A helix-turn-helix protein from Paenibacillaceae poses a mixed chemical problem for an antibody: charged and polar side chains lie beside hydrophobic ones, on helices and the short loops that adjoin them. Here an antibody Fv is mutated against this target, and each candidate is compared with the current lead, the best design so far. All structures and binding effects are computed predictions, with no measurement behind them.

Target sequence: MKSWSEKKKELKSIDPKRMNELEAVAQLVNAIHQRRVELGWTQKELAVKVGLHQESIARIENGGSIPRLDTVFKLALALGMKLSLHGMEEAASASVG

Starting Fv: VH: QVQLVQSGAEVKKPGASVKVSCKAFGYTFTNYFIHWVRQAPGQGLEWVGWINISNGNTNYAQKFQGRVTMTRDTSISTAYMELSRLRSDDTAVYYCARHDVDDKGKEIWGQGTMVTVSS VL: DIQMTQSPSSVSASVGDRVTIACRASESIYIILNWYQQRPGKAPQLLIYAADFLQSGVPSRFSGSGSGTDFTLTINSLQPEDFATYYCQQLVRYPSTFGGGTKLEIK

Predicted structure:
Amino acid sequence: MKSWSEKKKELKSIDPKRMNELEAVAQLVNAIHQRRVELGWTQKELAVKVGLHQESIARIENGGSIPRLDTVFKLALALGMKLSLHGMEEAASASVG
Amino acid sequence: QVQLVQSGAEVKKPGASVKVSCKAFGYTFTNYFIHWVRQAPGQGLEWVGWINISNGNTNYAQKFQGRVTMTRDTSISTAYMELSRLRSDDTAVYYCARHDVDDKGKEIWGQGTMVTVSS
Amino acid sequence: DIQMTQSPSSVSASVGDRVTIACRASESIYIILNWYQQRPGKAPQLLIYAADFLQSGVPSRFSGSGSGTDFTLTINSLQPEDFATYYCQQLVRYPSTFGGGTKLEIK
């Protein structure tokens, strides 16, 4: 039977898919942060507009928590942003490095 | 006390360029944007664009794209707006404004810089 | 571009009056609307942001309301220093655009 410590070591062997997920979340959170700053809003003011605690905004922006998708949509709507998904453009060559 | 002081009035001929400066005093060192807004004599307000002081990223209104450049020099706490290929309808007062998003954040405007373009 | 239409273009009022200024956007801007005051010969000053948040230092006689396309600035109990021109601004889409202004004059 594997200990929790042993299972955590196995999970540290994160494949490239997990790294892509974390990068996408970081970019999304940064876009939200930059938009709030662009508008001149404080974290508290944004929190009021979306019905969250300021601490939740702070944790999201500082990387202390990964926001739920419904939270992301609430933040985006309050900031006048639109979220959309786009397909990745295929490389011109099929070769791989 | 935070204050934005702009460079003095300028008279230019069509086809020339102008570079307006906006110097900040009494800084906090947090994230902020400088917005540039102009106002032709007797007219309303028109947004020119913004610069993110932290990273230098810019966003320009399309009508100025290709003619406007916004820069900053953080060593002297100064933002710049340069407008090239001037024409008479560029005659306006040009304002810089700061958004400070810290708990003490207030929007602060420079005094304006009159740019007159005449032949 | 999002068109911002202010009404009225001018209004005459007396000290102590209540004044309402309207701003209509050509498409939904949610709550991303600012109100500015500009006194003659001076730079504009932010009054209201996010449709209804009062900027620090702005007297409580100023208030904003609205969402979507229809927004209102209200001044309760007009004071002599309130005679100025007022502008709304949307910050949802580039270019950011202002309304044409409302000049508030003493009667």

Numbering is sequential along each chain and follows no antibody scheme. Antibody residues are marked VH or VL, and unmarked residues belong to the target.

The first candidate, VH Val101Ala, shortens a CDR-H3 side chain that rests against Val37 and Gly40. Predicted binding is essentially unchanged, so the starting Fv remains the current lead. Alanine keeps both contacts and VH His99 gains a hydrogen bond to the Glu38 backbone, suggesting that valine's extra methyl groups are dispensable here.

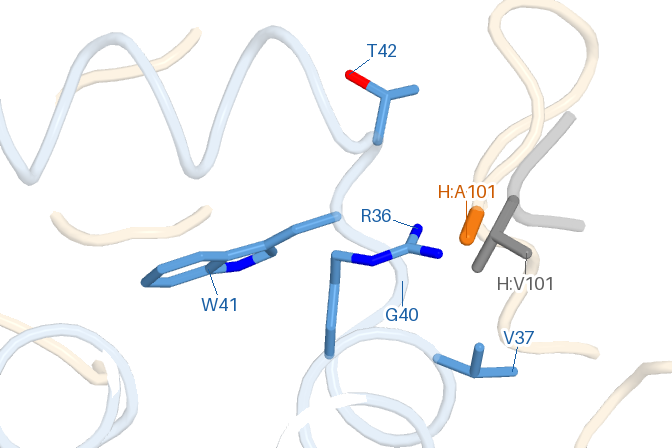
VH Val101Ala is shown near Val37 and Gly40, with the old side chain gray, the new one orange and target residues blue. Here and below, any dashes link polar atoms that lie close in one sampled model; some don't hold up in repeat predictions, and the text doesn't count them.

In the same loop, VH His99Phe replaces a histidine lying against Gly40. The mutation is predicted to weaken binding and is dropped. The complex cannot be modelled reliably, but histidine's polar ring may suit the target's turn better than a hydrocarbon ring does.

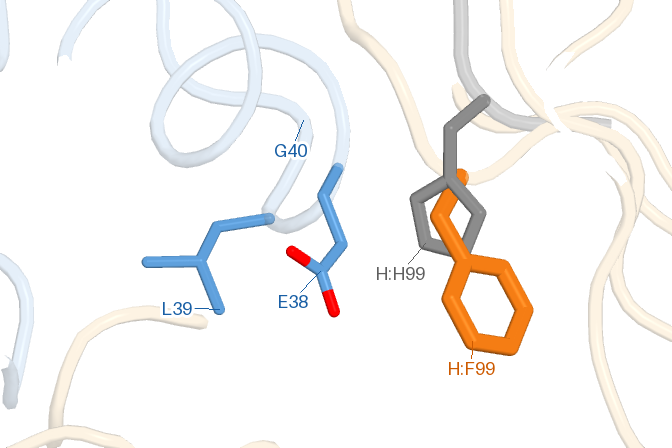
VH His99Phe is shown with Glu38, Leu39 and Gly40.

VL Ile32Met alters the CDR-L1 residue that meets a hydrophobic patch formed by Leu39, Trp41 and Leu79. Weaker binding is predicted, and isoleucine stays. No dependable pose emerges, although a flexible, unbranched methionine could be costlier to hold in place.

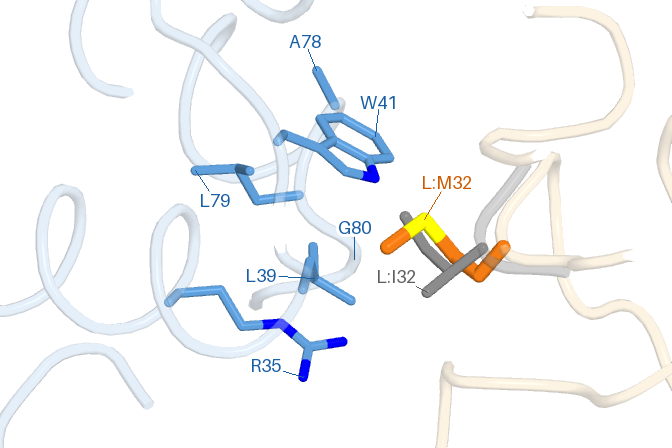
VL Ile32Met is shown with Leu39, Trp41 and Leu79.

VL Ile32Leu offers that patch an isomer of the original residue. Predicted binding holds about level, leaving the current lead in place. Leucine reaches the same partners, so the position of the branch appears to matter little.

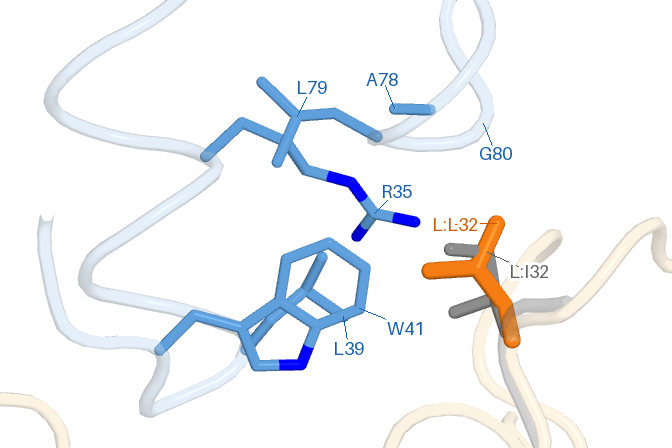
VL Ile32Leu appears beside Leu39, Trp41 and Leu79.

The next candidate pairs VH Phe33Asn in CDR-H1 with VL Asp52Gln in CDR-L2. The phenylalanine covers Val37 and Glu38, while the aspartate forms a salt bridge with Lys49. Together the mutations are predicted to weaken binding, and neither is kept. Their placement is uncertain, and lost aromatic packing, lost charge pairing or both could be responsible.

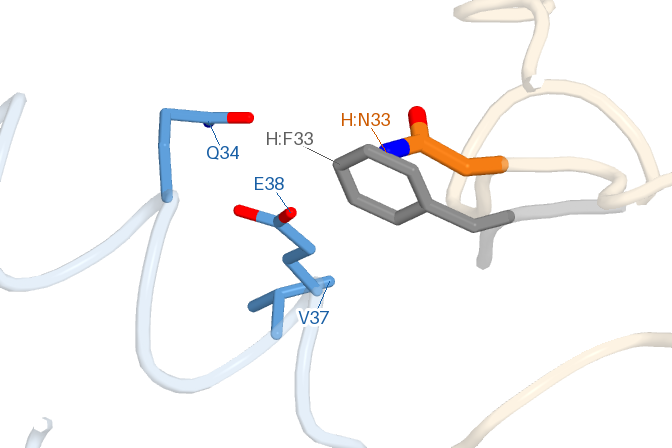
VH Phe33Asn is shown near Val37 and Glu38, with the candidate superimposed on the earlier design's pose.

VL Ile32Val trims a carbon from the side chain facing Leu39, Trp41 and Leu79. It makes little difference to predicted binding and is not adopted. Valine still spans the patch, and neighboring VL Ile31 now touches Trp41, perhaps offsetting the smaller size.

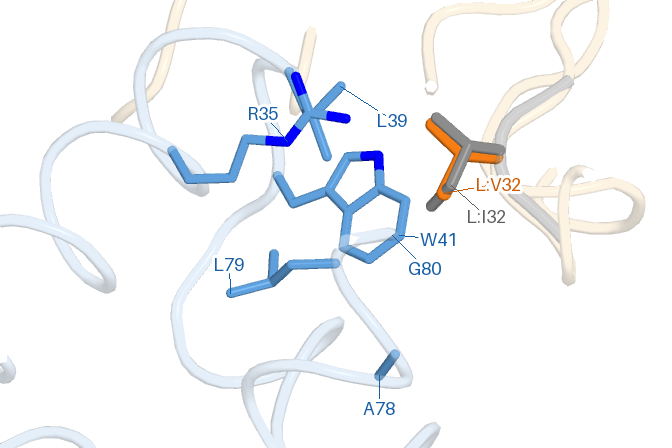
VL Ile32Val is drawn with Leu39, Trp41 and Leu79.

VH His99Tyr puts a phenol in place of the imidazole next to Gly40. This is predicted to weaken binding, so histidine is retained. The new geometry is unresolved, but since tyrosine and phenylalanine both fare poorly, a larger ring may fit badly against the turn even when it carries a polar group.

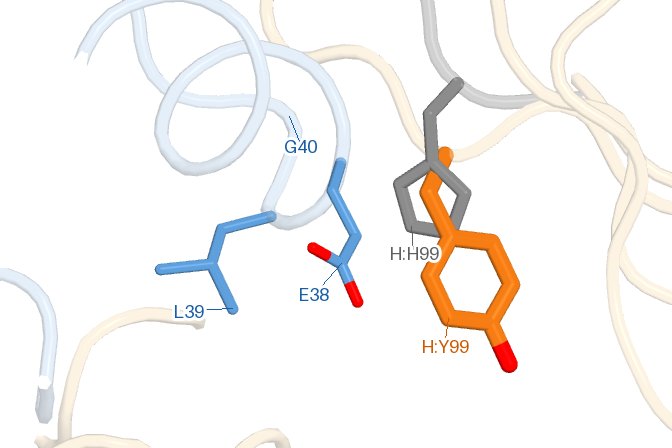
VH His99Tyr is shown with Glu38, Leu39 and Gly40.

VL Ile32Leu, at the hydrophobic patch, is now combined with VL Leu91Pro in CDR-L3, where the original leucine touches Leu39 and hydrogen-bonds through its backbone to Arg35. The pair is predicted to weaken binding greatly and is discarded. There is no reliable pose to inspect. Because VL Ile32Leu alone is neutral, the likely cause is proline, which restricts the backbone and may reshape the loop.

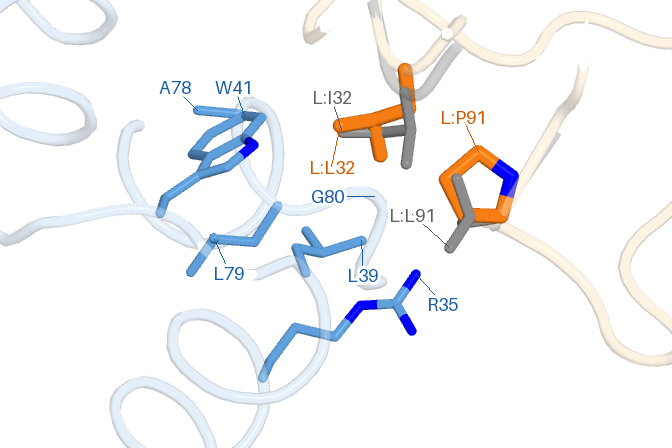
VL Ile32Leu and VL Leu91Pro are shown with Arg35, Leu39, Trp41 and Leu79.

VH Trp50Asn exchanges a CDR-H2 tryptophan, which both leans on Glu38 and hydrogen-bonds to it, for a small amide. The mutation is predicted to strengthen binding, and this candidate becomes the current lead. Asparagine preserves the hydrogen bond, and VH His35 gains one to the Glu38 backbone. Removing the bulky indole may let the glutamate settle among polar partners.

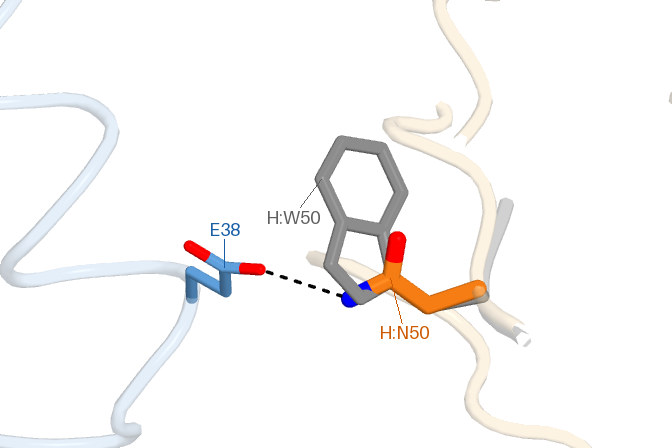
VH Trp50Asn is shown beside Glu38.

On this background VH His99Phe is tried again, with the histidine now hydrogen-bonded to the Leu39 backbone as well as touching Gly40. Binding is predicted to weaken, and the mutation is set aside. Phenylalanine lies against Leu39 but loses the Gly40 contact and cannot form the hydrogen bond, consistent with a preference for a compact polar ring.

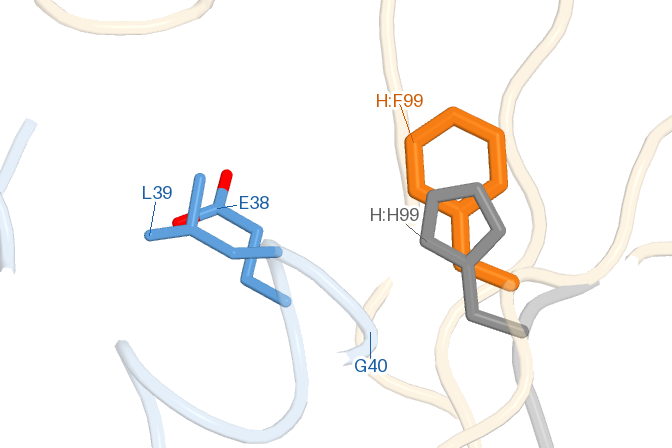
VH His99Phe appears with Glu38, Leu39 and Gly40.

Two tyrosines change together in VL Tyr49Asn and VL Tyr94His. The first, a framework residue, contacts Trp41 and Glu45 and hydrogen-bonds to the latter; the second, in CDR-L3, packs against and hydrogen-bonds to Glu38. Stronger binding is predicted, and both mutations join the current lead. Each new residue keeps the bond to its glutamate, and VL Asn49 adds one to the Gly40 backbone. Elsewhere, VH Val101 reaches Trp41 and the VL Val92 backbone bonds to Arg35. Smaller polar groups may allow a closer approach, though neither mutation can be credited separately.

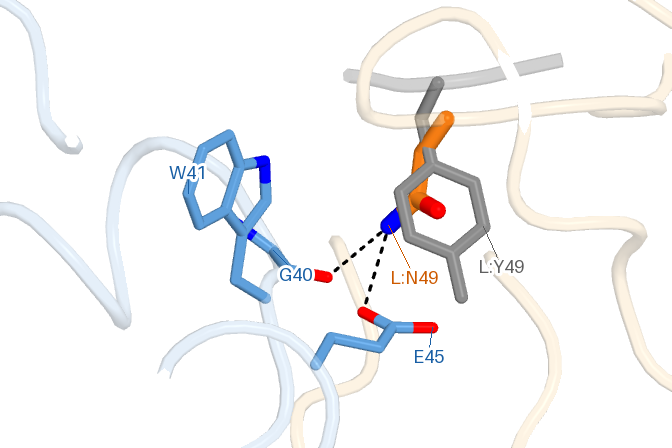
VL Tyr49Asn is shown with Gly40, Trp41 and Glu45.

VH Val101Ile enlarges the residue now touching Val37, Gly40 and Trp41. With no appreciable change in predicted binding, valine stays. Isoleucine contacts Val37 and Gly40 but not Trp41, and like alanine it suggests some latitude in aliphatic size.

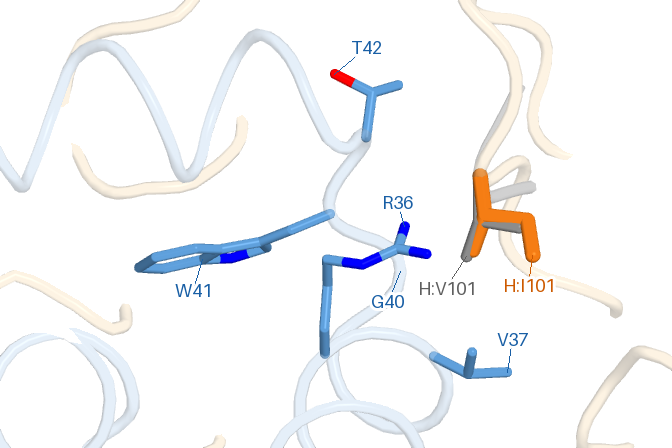
VH Val101Ile is shown with Val37, Gly40 and Trp41.

VL Ile32Val is revisited in the current lead, where isoleucine still meets Leu39, Trp41 and Leu79. The predicted effect is neutral, and the mutation is not carried forward. Valine keeps Leu39 and Trp41 but falls short of Leu79, implying that this contact contributes little.

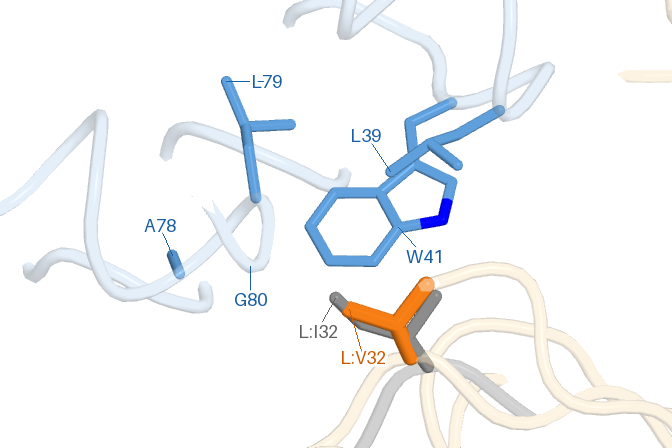
VL Ile32Val appears near Leu39, Trp41 and Leu79.

VL Ile31Asp introduces a negative charge at a CDR-L1 position that rests on Trp41 and Lys49. It is predicted to strengthen binding and enters the current lead. Aspartate stays against Lys49 and forms a salt bridge with it, alongside that of VL Asp52. VL Tyr30 shifts from Ala78 to Gly80, and VL Leu91 loses touch with Leu39. The added charge pairing probably outweighs the packing given up, including that with Trp41.

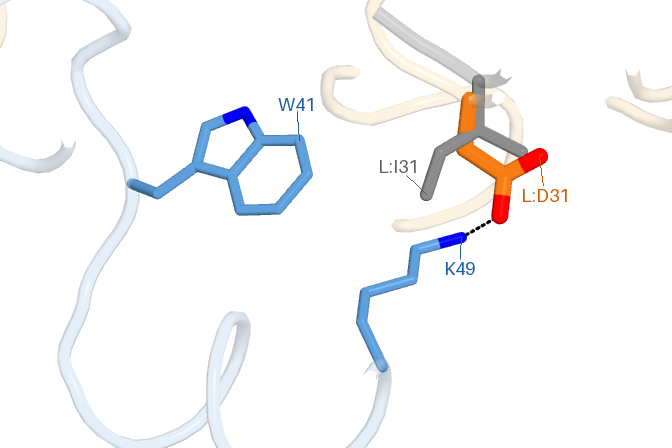
VL Ile31Asp is shown with Trp41 and Lys49.

Another candidate combines VH Val101Tyr with VL Leu91Asp. The valine sits against Val37, Gly40 and Trp41, and the leucine's backbone bonds to Arg35. Binding is predicted to weaken sharply, so both are rejected. No trustworthy pose is available. Tyrosine may crowd the turn, or aspartate may be poorly solvated near Leu39, but the effects cannot be separated.

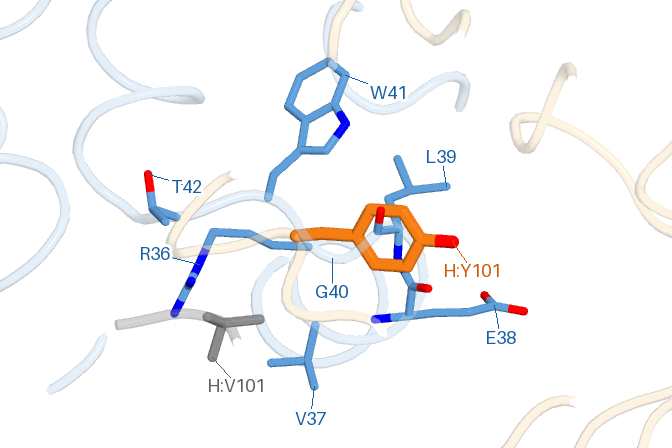
VH Val101Tyr is shown near Val37, Gly40 and Trp41, with the candidate overlaid on the earlier design's pose.

VH Gly105Pro changes a CDR-H3 glycine that only grazes Thr42, and comes with VL Ile32Leu at the hydrophobic patch. The combination is predicted to weaken binding and is not kept. Proline makes no lasting target contact, while leucine still meets Leu39, Trp41 and Leu79. VL Leu91 regains Leu39, and VL Tyr30 loses Gly80. These shifts do not clearly explain the result, although leucine's neutrality in the starting Fv points toward proline constraining the loop.

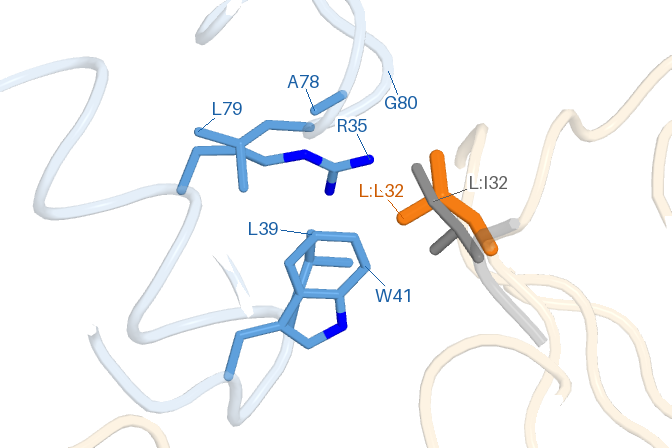
VL Ile32Leu is drawn with Leu39, Trp41, Leu79 and Gly80.

VH Asn31Ser and VL Asp31Arg replace, respectively, a CDR-H1 asparagine hydrogen-bonded to His33 and the aspartate paired with Lys49. Much weaker binding is predicted, and the current lead stands. Serine loses the hydrogen bond and merely brushes Val37, while arginine lies against Lys49, bringing like charges together. Repulsion is a plausible cause, but the lost bond may also contribute.

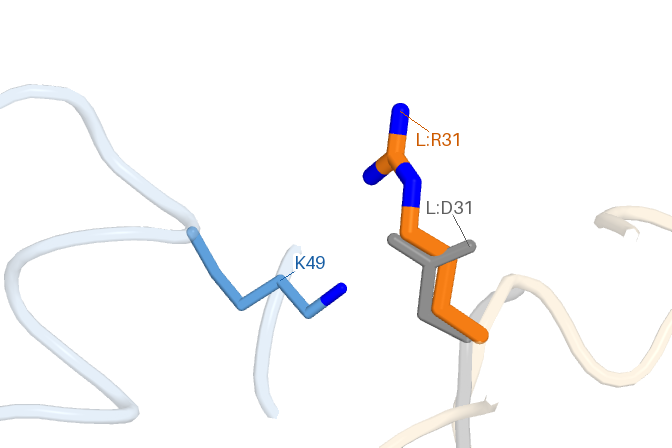
VL Asp31Arg is shown beside Lys49.

VH Phe33Ile substitutes a branched aliphatic group for the ring over Val37 and Glu38. The mutation is predicted to weaken binding, so phenylalanine remains. Isoleucine touches the same residues, yet hydrogen bonds disappear from VH His35 and VH Asn50 to Glu38, and from the VL Leu91 backbone to Arg35. The ring may hold the target in an orientation that supports these bonds.

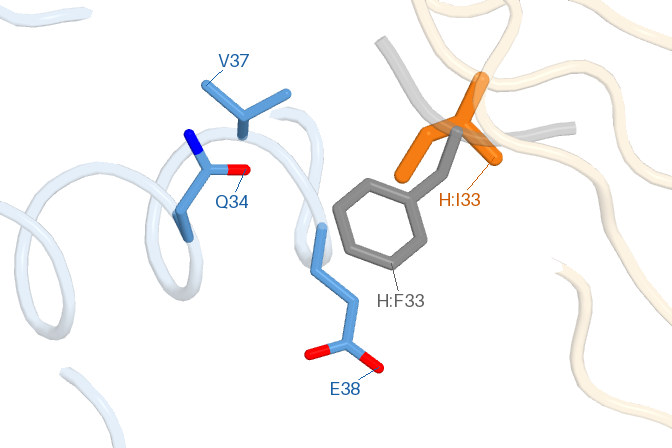
VH Phe33Ile is shown with Gln34, Val37 and Glu38.

The best design overall carries VH Trp50Asn, VL Ile31Asp, VL Tyr49Asn and VL Tyr94His. It is predicted to bind much more strongly than the starting Fv, with moderate confidence in the modelled interface.

Final Fv: VH: QVQLVQSGAEVKKPGASVKVSCKAFGYTFTNYFIHWVRQAPGQGLEWVGNINISNGNTNYAQKFQGRVTMTRDTSISTAYMELSRLRSDDTAVYYCARHDVDDKGKEIWGQGTMVTVSS VL: DIQMTQSPSSVSASVGDRVTIACRASESIYDILNWYQQRPGKAPQLLINAADFLQSGVPSRFSGSGSGTDFTLTINSLQPEDFATYYCQQLVRHPSTFGGGTKLEIK

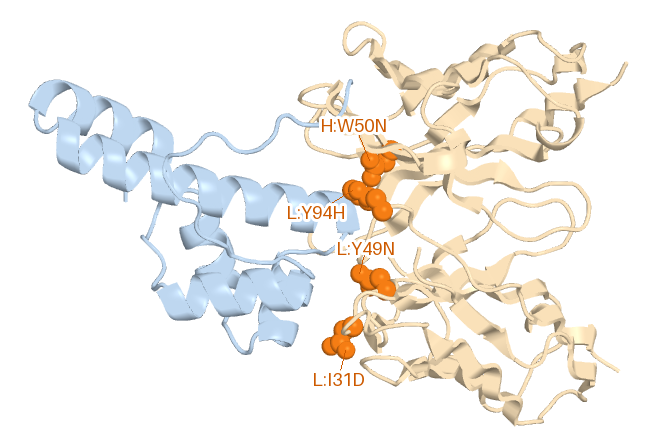
The whole final complex is shown with the target pale blue, the Fv pale orange and the side chains that differ from the start as orange spheres.

Against this target, the predictions favor compact hydrogen-bonding partners for the glutamates: VH Asn50 and VL His94 at Glu38, supported by VH His35 at its backbone, and VL Asn49 at Glu45, although the two VL mutations are only assessed together. They also favor negative charge near Lys49, supplied by VL Asp31 and VL Asp52.

Around these polar contacts, the preferred residues are an aromatic VH Phe33 over Val37 and Glu38, VH His99 against Gly40, a small or medium aliphatic residue at VH 101, and a branched aliphatic residue at VL 32 against Leu39 and Trp41. The predictions disfavor phenylalanine or tyrosine at VH 99, methionine at VL 32 and loss of the ring at VH 33. Paired mutations give less direct grounds for avoiding positive charge at VL 31, proline or aspartate at VL 91, tyrosine at VH 101 and proline at VH 105.